APOBEC-3G is a mammalian enzyme that converts cytosine to uracil in DNA. The site in question spans strands bearing Trp19, Cys63, Arg65 and Asn93, a loop around Pro90, and a helix that runs from Asp116 into a loop at Gly119.

Target sequence: MAAREIVCYEVEHMHNGTWVPLHQHRGFILNKASNNPGFPEGRHGELCLLDLISFWKLDLAQCYRVTCFISWSPCFSCAEKVAEFLQENPHVNLRIFAARIYDYQQGYKKGLRRLDRAGASISVMKYSEFRHCWDTFVDHRGHPFQPWEGLDEHSQDLSGRLQAVLQGN

Starting nanobody: QVQLQESGGGLVQPGGSLRLSCAASGTIARNNVMGWYRQAPGKERELVASIDGLGKTKYAESVEGRFTISRDNVKNTLYLQMNSLKPEDTAMYYCRDLNRDSWGQGTQVTVSS

Predicted starting complex, target first:
Amino acid sequence: MAAREIVCYEVEHMHNGTWVPLHQHRGFILNKASNNPGFPEGRHGELCLLDLISFWKLDLAQCYRVTCFISWSPCFSCAEKVAEFLQENPHVNLRIFAARIYDYQQGYKKGLRRLDRAGASISVMKYSEFRHCWDTFVDHRGHPFQPWEGLDEHSQDLSGRLQAVLQGN
Amino acid sequence: QVQLQESGGGLVQPGGSLRLSCAASGTIARNNVMGWYRQAPGKERELVASIDGLGKTKYAESVEGRFTISRDNVKNTLYLQMNSLKPEDTAMYYCRDLNRDSWGQGTQVTVSS
């Protein structure tokens, strides 16, 4: 079985200067592996999320914020497609929390900058985001979130690296 | 990343006008929802005006017809034109990027004789 990537998401709409949750548009989505019909090369979870957003047929007269929690920041080609989607869909705002920075491909910095210029909020997951995802998306059966040793230090390091990339470094 | 800085506040007589500016130190995408908020002493911070990525504006009832929000995407700057100012408009005014949930430091507007 090909490795699966989960994208957790939440949707809010703008009401009177406040983001208000749309609970029916909260959930998770799996990427599509290359063995799926219609996707011979597979499809990354963030692009599957864009497909889902298009399927919802959101009211173009309102503004929405989609928050997604992903393991790795978008690769260059996904970042370009997401940025293009945001430019073509001004009613959709995107907030991305990544647990890790995907820095294995040339051009990843350029992709992250492209997303930032398109208006996406890009952040590294910290304790609060991990706890939120545990509380919201995991069948925890009442067990509290248990942070691991070094979480805060690692998150701070990654946040500094991300900030440097977005500033052109 | 984005740091917001308001300017243009000050002391003005009733019936006067002020133009507030909000400049960003980083990238502000033209499609982000932006807003002006105000907070009078002892009161909650309230929305004054917002502008979304479609250019659609919304105003608090108390300022509609008197205030105008706009943005200049070339200068990466958000504006609030305040006309026909009243003493009840006295407050600290804040710029906000609603997508990133980031706030400026505020600029004081005082309407007094």

Every structure and outcome here is computed, and none has been confirmed by experiment. Numbering is sequential along each chain, with no antibody scheme applied. Changes are always in the nanobody, and each design is built on, and compared with, the best design so far.

## Design 1: A29S

Problem: Ala29 in CDR1 grazes target residues Arg117 to Gly119. How does A29S affect the bound state?

Solution: Its predicted stability is essentially unaltered. Serine hydrogen-bonds to the target's Ala118 backbone, but nanobody Leu98 loses packing, perhaps cancelling the gain. The starting design stays.

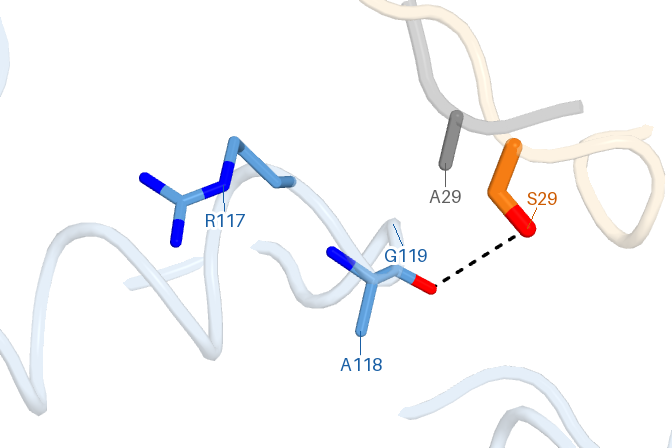
A29S beside target Arg117, Ala118 and Gly119, with the old side chain gray, the new one orange and the target blue. These views use one predicted model apiece and draw its polar contacts as dashes; the text counts only contacts that most of the models share.

## Design 2: V33F + D52Y

Problem: Val33 in CDR1 rests against target Met14 and Trp19, and Asp52 in CDR2 against target Cys63. Is binding up, down or flat after V33F + D52Y?

Solution: Up, in the prediction. Phenylalanine keeps valine's partners and reaches Cys63, which tyrosine also touches. Aromatic rings plausibly suit this nonpolar patch, though their contributions cannot be separated here. Both carry forward.

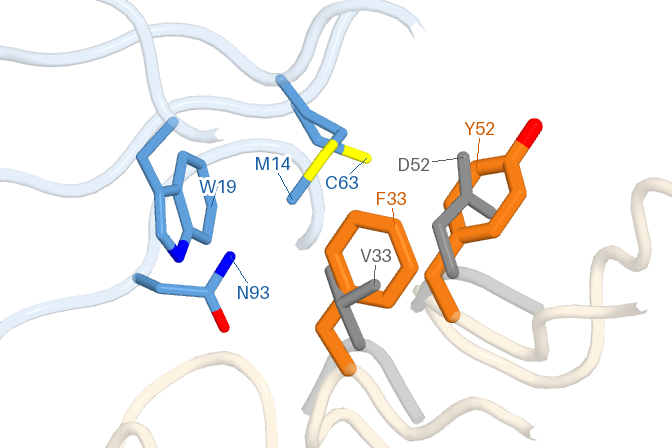
V33F + D52Y with target Met14, Trp19, Cys63 and Asn93.

## Design 3: N31Q

Problem: Asn31 in CDR1 now hydrogen-bonds to the backbone of target Leu86. Is N31Q an upgrade?

Solution: Yes, a predicted upgrade, and it is kept. The longer glutamine only brushes target Ala118 and Gly119, so the contacts don't explain the gain.

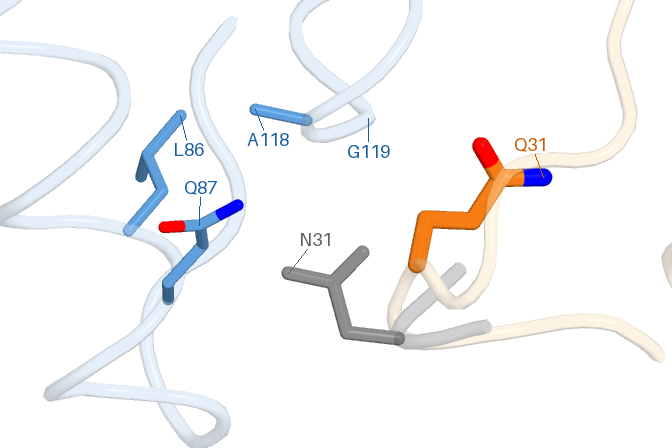
N31Q with target Leu86, Gln87, Ala118 and Gly119.

## Design 4: R96Q + L98P

Problem: In CDR3, Arg96 hydrogen-bonds to the target's Gly17 backbone. Leu98 touches target Met14, and its backbone bonds to target Trp19 and Arg65. What does R96Q + L98P do to the bound state?

Solution: The model destabilises it severely and finds no reliable pose. Proline lacks a backbone NH and restricts the loop, which could disrupt those bonds, but losing arginine may also matter.

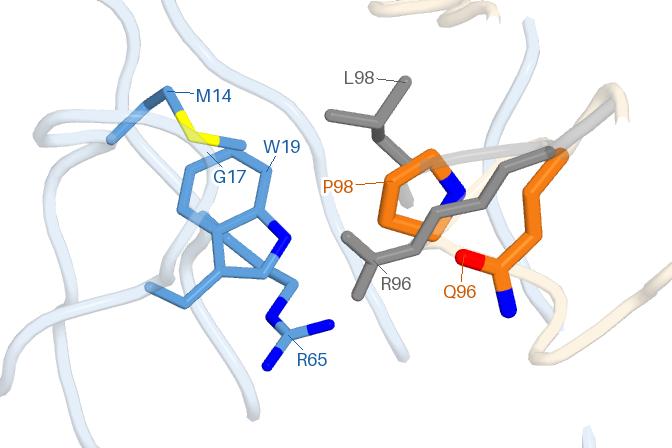
R96Q + L98P with target Met14, Gly17, Trp19 and Arg65.

## Design 5: N99R

Problem: Asn99 in CDR3 lies against target Asn93, bonds through its backbone to target Arg65, and hydrogen-bonds to the target backbone at Leu94 and Gly119. Does N99R send binding up, down or nowhere?

Solution: Predicted binding is far down, with no trustworthy pose. Arginine is probably too long for a niche that a compact amide fits.

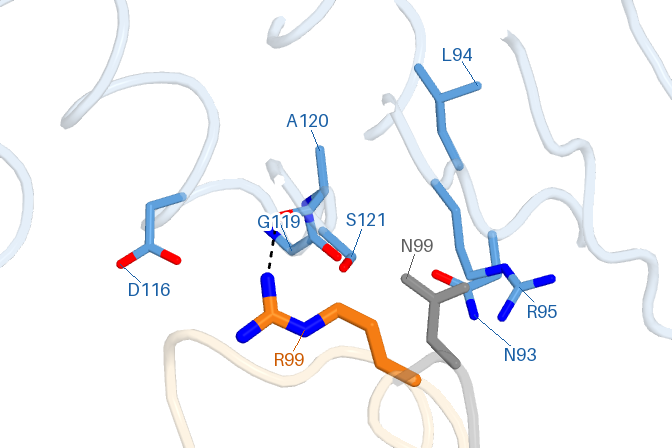
N99R with target Asn93, Leu94, Arg95 and Gly119.

## Design 6: R100S

Problem: Arg100 in CDR3 forms a salt bridge with target Asp116, bonds to the target's Ala120 backbone and lies along its Ser121. Is R100S an upgrade?

Solution: No, a large predicted downgrade. Serine just skims Ser121, and likely has neither the reach nor the charge to engage Asp116.

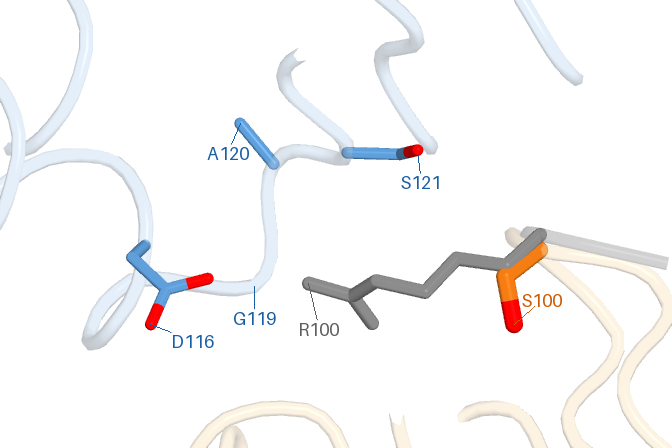
R100S with target Asp116, Ala120 and Ser121.

## Design 7: A29E

Problem: Ala29 still makes only light contact with target Arg117 to Gly119. How does the bound state respond to A29E?

Solution: It is strongly destabilised in the model. Glutamate finds no stable partner. Its bulk and negative charge may sit badly near the target's backbone carbonyls and Asp116.

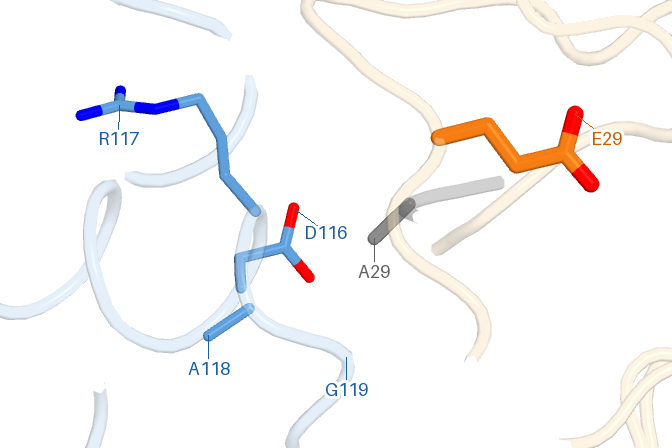
A29E with target Asp116, Arg117, Ala118 and Gly119.

## Design 8: R30Y + Y52N

Problem: Arg30 in CDR1 brushes target Gln87 and Arg117, while Tyr52 leans on target Cys63. Up, down or flat after R30Y + Y52N?

Solution: Predicted binding is down. Tyr30 settles against Arg117, but Asn52 has no lasting contact. Losing the ring at 52 may be the cost, though this pair cannot show it.

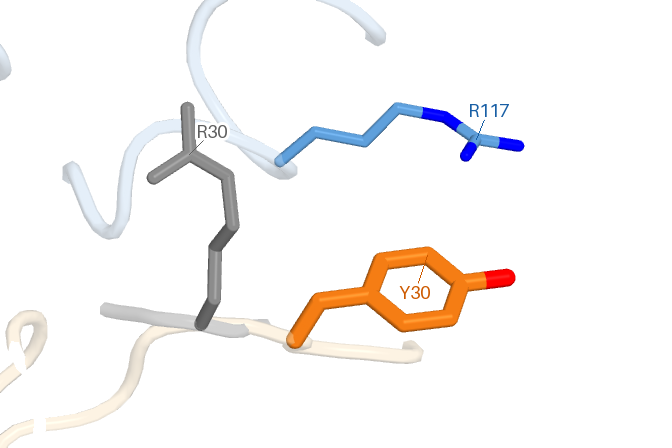
R30Y beside target Arg117, with the old binder laid onto the new pose.

## Design 9: A29S + L54G

Problem: Ala29 grazes target Arg117 to Gly119, and Leu54 in CDR2 has no consistent partner. Is A29S + L54G an upgrade?

Solution: Yes, by prediction, and both changes stay. Ser29 hydrogen-bonds to the Arg117 and Gly119 backbones, while Gly54 skims target Pro90. Nanobody Thr27, Gln31 and Asn32 gain bonds to target Asp116, Asn93 and Gly119 respectively, suggesting that CDR1 seats more closely. A29S alone was neutral in the starting design, so the gain may depend on Gly54 or the intervening changes.

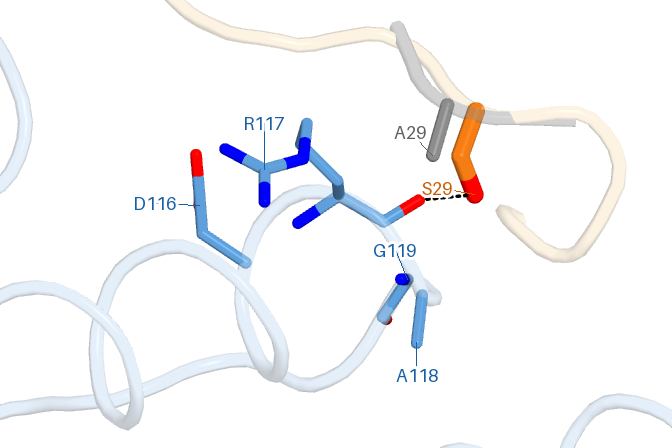
A29S with target Asp116, Arg117, Ala118 and Gly119.

## Design 10: F33Y

Problem: Phe33 nestles among target Trp19, Cys63, Val92 and Asn93. What is the impact of F33Y on the bound state?

Solution: It is predicted to be less stable. Tyrosine hydrogen-bonds to the target backbone from Pro90 to Val92, but nanobody Ser29 and Asn32 let go of target Gly119. Accommodating the hydroxyl may shift CDR1 in this design.

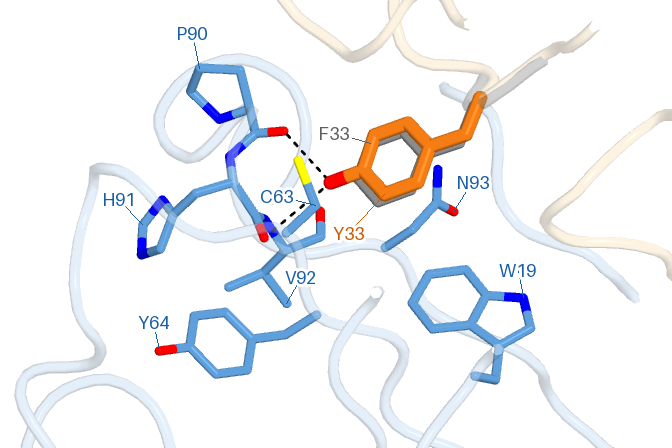
F33Y with target Trp19, Cys63, Pro90, His91, Val92 and Asn93.

## Design 11: Y52L

Problem: Tyr52 rests on target Cys63. Which way does binding move after Y52L?

Solution: Sharply down, says the prediction. Leucine still touches Cys63, yet nanobody Thr27, Asn32 and Phe33 all lose contacts. Hydrophobicity alone seems insufficient, and the flat ring may help position CDR1.

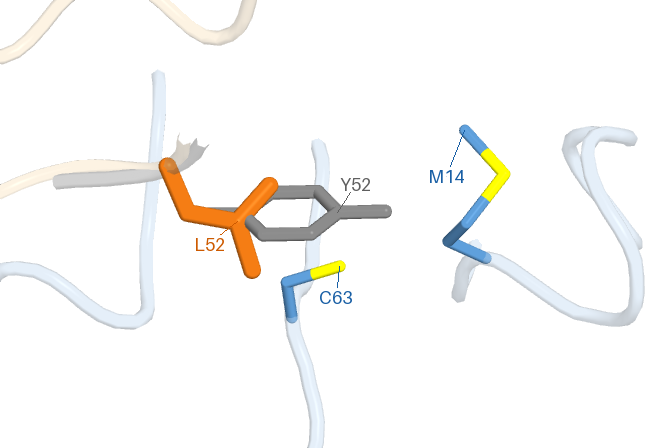
Y52L with target Met14 and Cys63.

## Design 12: R30H

Problem: Arg30 now has no steady hold on the target. Is R30H an upgrade?

Solution: No, more of a predicted sidegrade, and it is not kept. Histidine finds no partner either, suggesting that this side chain contributes little here.

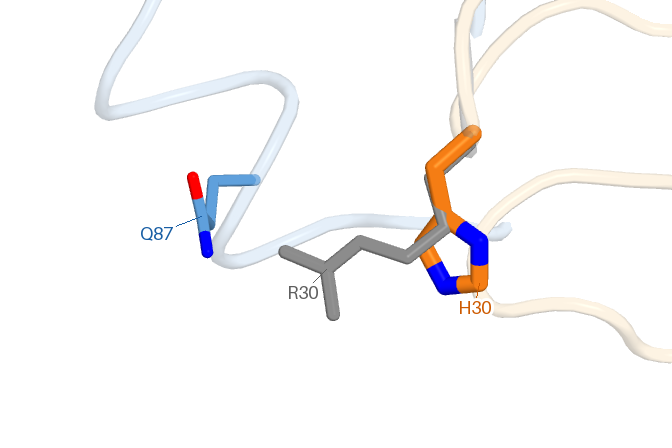
R30H near target Gln87.

## Design 13: L98Y

Problem: Leu98 sits against target Met14, its backbone bonded to target Trp19 and Arg65. How does L98Y alter the bound state?

Solution: The modelled complex is greatly destabilised. Tyrosine keeps those contacts and adds packing on Trp19, but nanobody Thr27, Ser29 and Gln31 lose hydrogen bonds. The larger ring may lever CDR1 away.

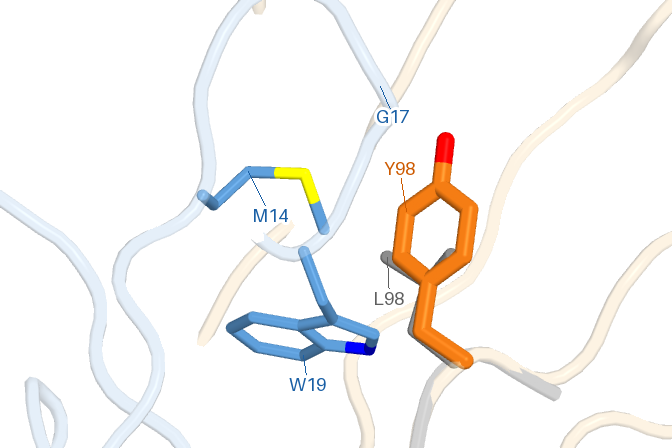
L98Y with target Met14, Gly17 and Trp19.

## Design 14: Q31T + K58I

Problem: Gln31 touches target Ala118 and bonds through its backbone to target Asn93. Lys58 in CDR2 grazes target Ala61. Up, down or flat after Q31T + K58I?

Solution: Down, as computed. Threonine keeps the Asn93 bond, meets target Gln87 and bonds to the Ala118 backbone, while isoleucine finds nothing steady. Nanobody Thr27, Ser29 and Asn32 lose bonds, which may outweigh the gains. Either change could be responsible.

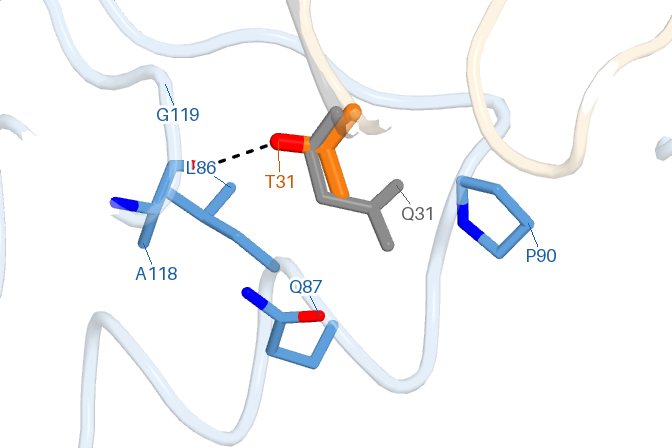
Q31T with target Leu86, Gln87, Pro90, Ala118 and Gly119.

## Design 15: Y52G

Problem: Tyr52 covers target Cys63. Is Y52G an upgrade?

Solution: No, a steep predicted downgrade. Glycine leaves Cys63 without this partner, and nanobody Ser29, Gln31 and Phe33 lose contacts. As with leucine, removing the ring appears to unsettle CDR1.

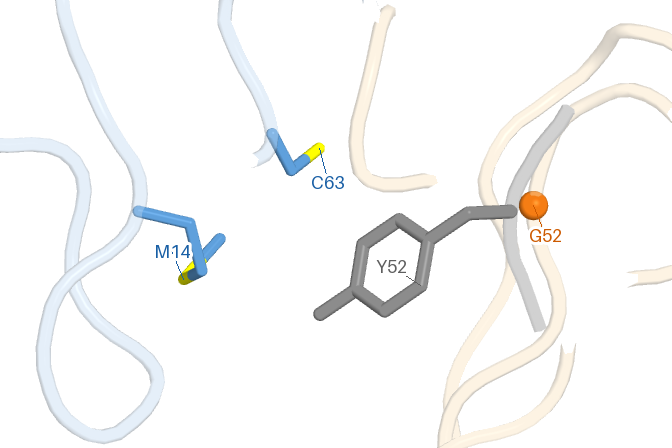
Y52G with target Met14 and Cys63.

## Design 16: N32S

Problem: Asn32 in CDR1 presses against target Gly119 and hydrogen-bonds to its backbone. What happens to the bound state with N32S?

Solution: It is stabilised in the model, and the change is kept. Serine only brushes target Asn93 and Gly119, but nanobody Gly53 gains a backbone-to-backbone bond with target Pro90, and Arg100 regains target Ser121. Although nanobody Phe33 no longer touches target Cys63, the smaller side chain may let the loops settle better.

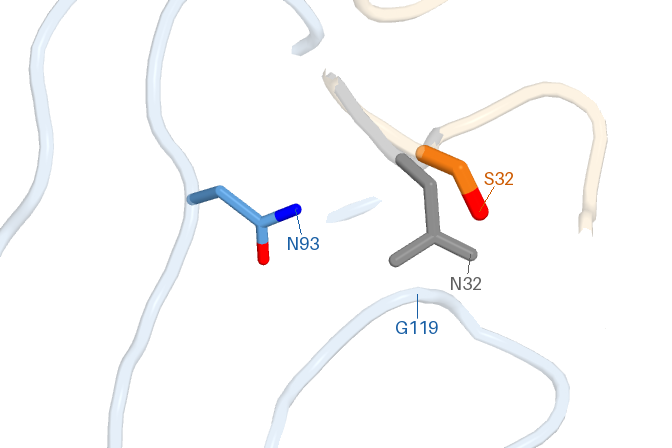
N32S with target Asn93 and Gly119.

## Design 17: F33Y + G54S

Problem: Phe33 contacts target Trp19, Val92 and Asn93, and Gly54 skims target Pro90. Up, down or flat after F33Y + G54S?

Solution: Flat, by prediction, so neither is kept. Tyrosine trades Val92 for target Met14 and Cys63, serine has no steady partner, and nanobody Thr27, Gln31 and Gly53 lose bonds. The gains and losses may balance. F33Y cost more earlier, but both Ser32 and Ser54 are new since then.

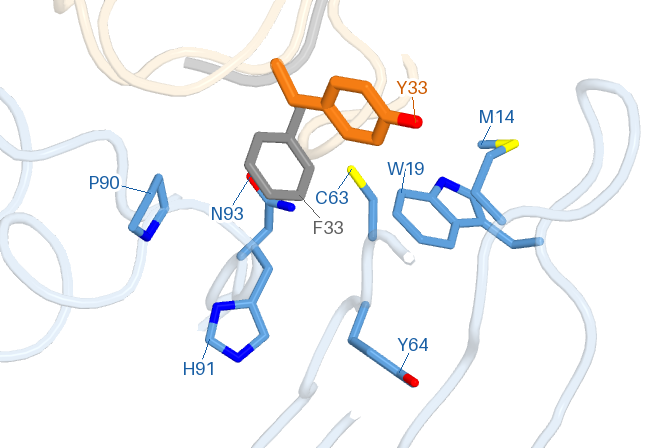
F33Y with target Met14, Trp19, Cys63, Pro90 and Asn93.

## What the target wants

Design 16 is the best overall, carrying A29S + N31Q + N32S + V33F + D52Y + L54G. Its interface is confidently modelled, and its predicted binding is far better than the starting nanobody's.

Final sequence: QVQLQESGGGLVQPGGSLRLSCAASGTISRQSFMGWYRQAPGKERELVASIYGGGKTKYAESVEGRFTISRDNVKNTLYLQMNSLKPEDTAMYYCRDLNRDSWGQGTQVTVSS

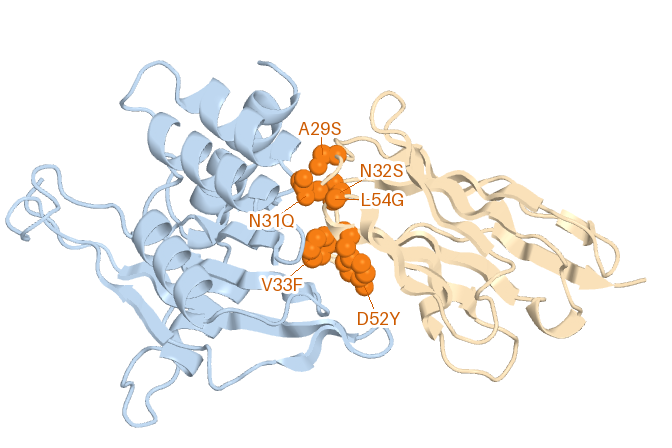
The final complex, with the target pale blue, the nanobody pale orange and side chains that differ from the start as orange spheres.

The predictions favor keeping CDR3 intact: leucine at 98 against target Met14, compact asparagine at 99 beside target Asn93, and arginine at 100 paired with target Asp116. Nanobody Arg96 and Asp101, which forms salt bridges with target Arg65 and Arg95, also contribute contacts, though neither was changed alone.

They also favor aromatic rings, with Phe33 against target Trp19 and Tyr52 on target Cys63. CDR1 does best with small serines at 29 and 32 and glutamine at 31, while position 30 tolerates arginine or histidine. Glycine at 54 accompanies a gain without being proven its cause.

The predictions argue against glutamate at 29, larger side chains at 98 or 99, and giving up the ring at 52 or the arginine at 100. A new local contact is no guarantee of improvement, especially when CDR1 loses its hydrogen bonds to the target's Asp116 to Gly119 stretch.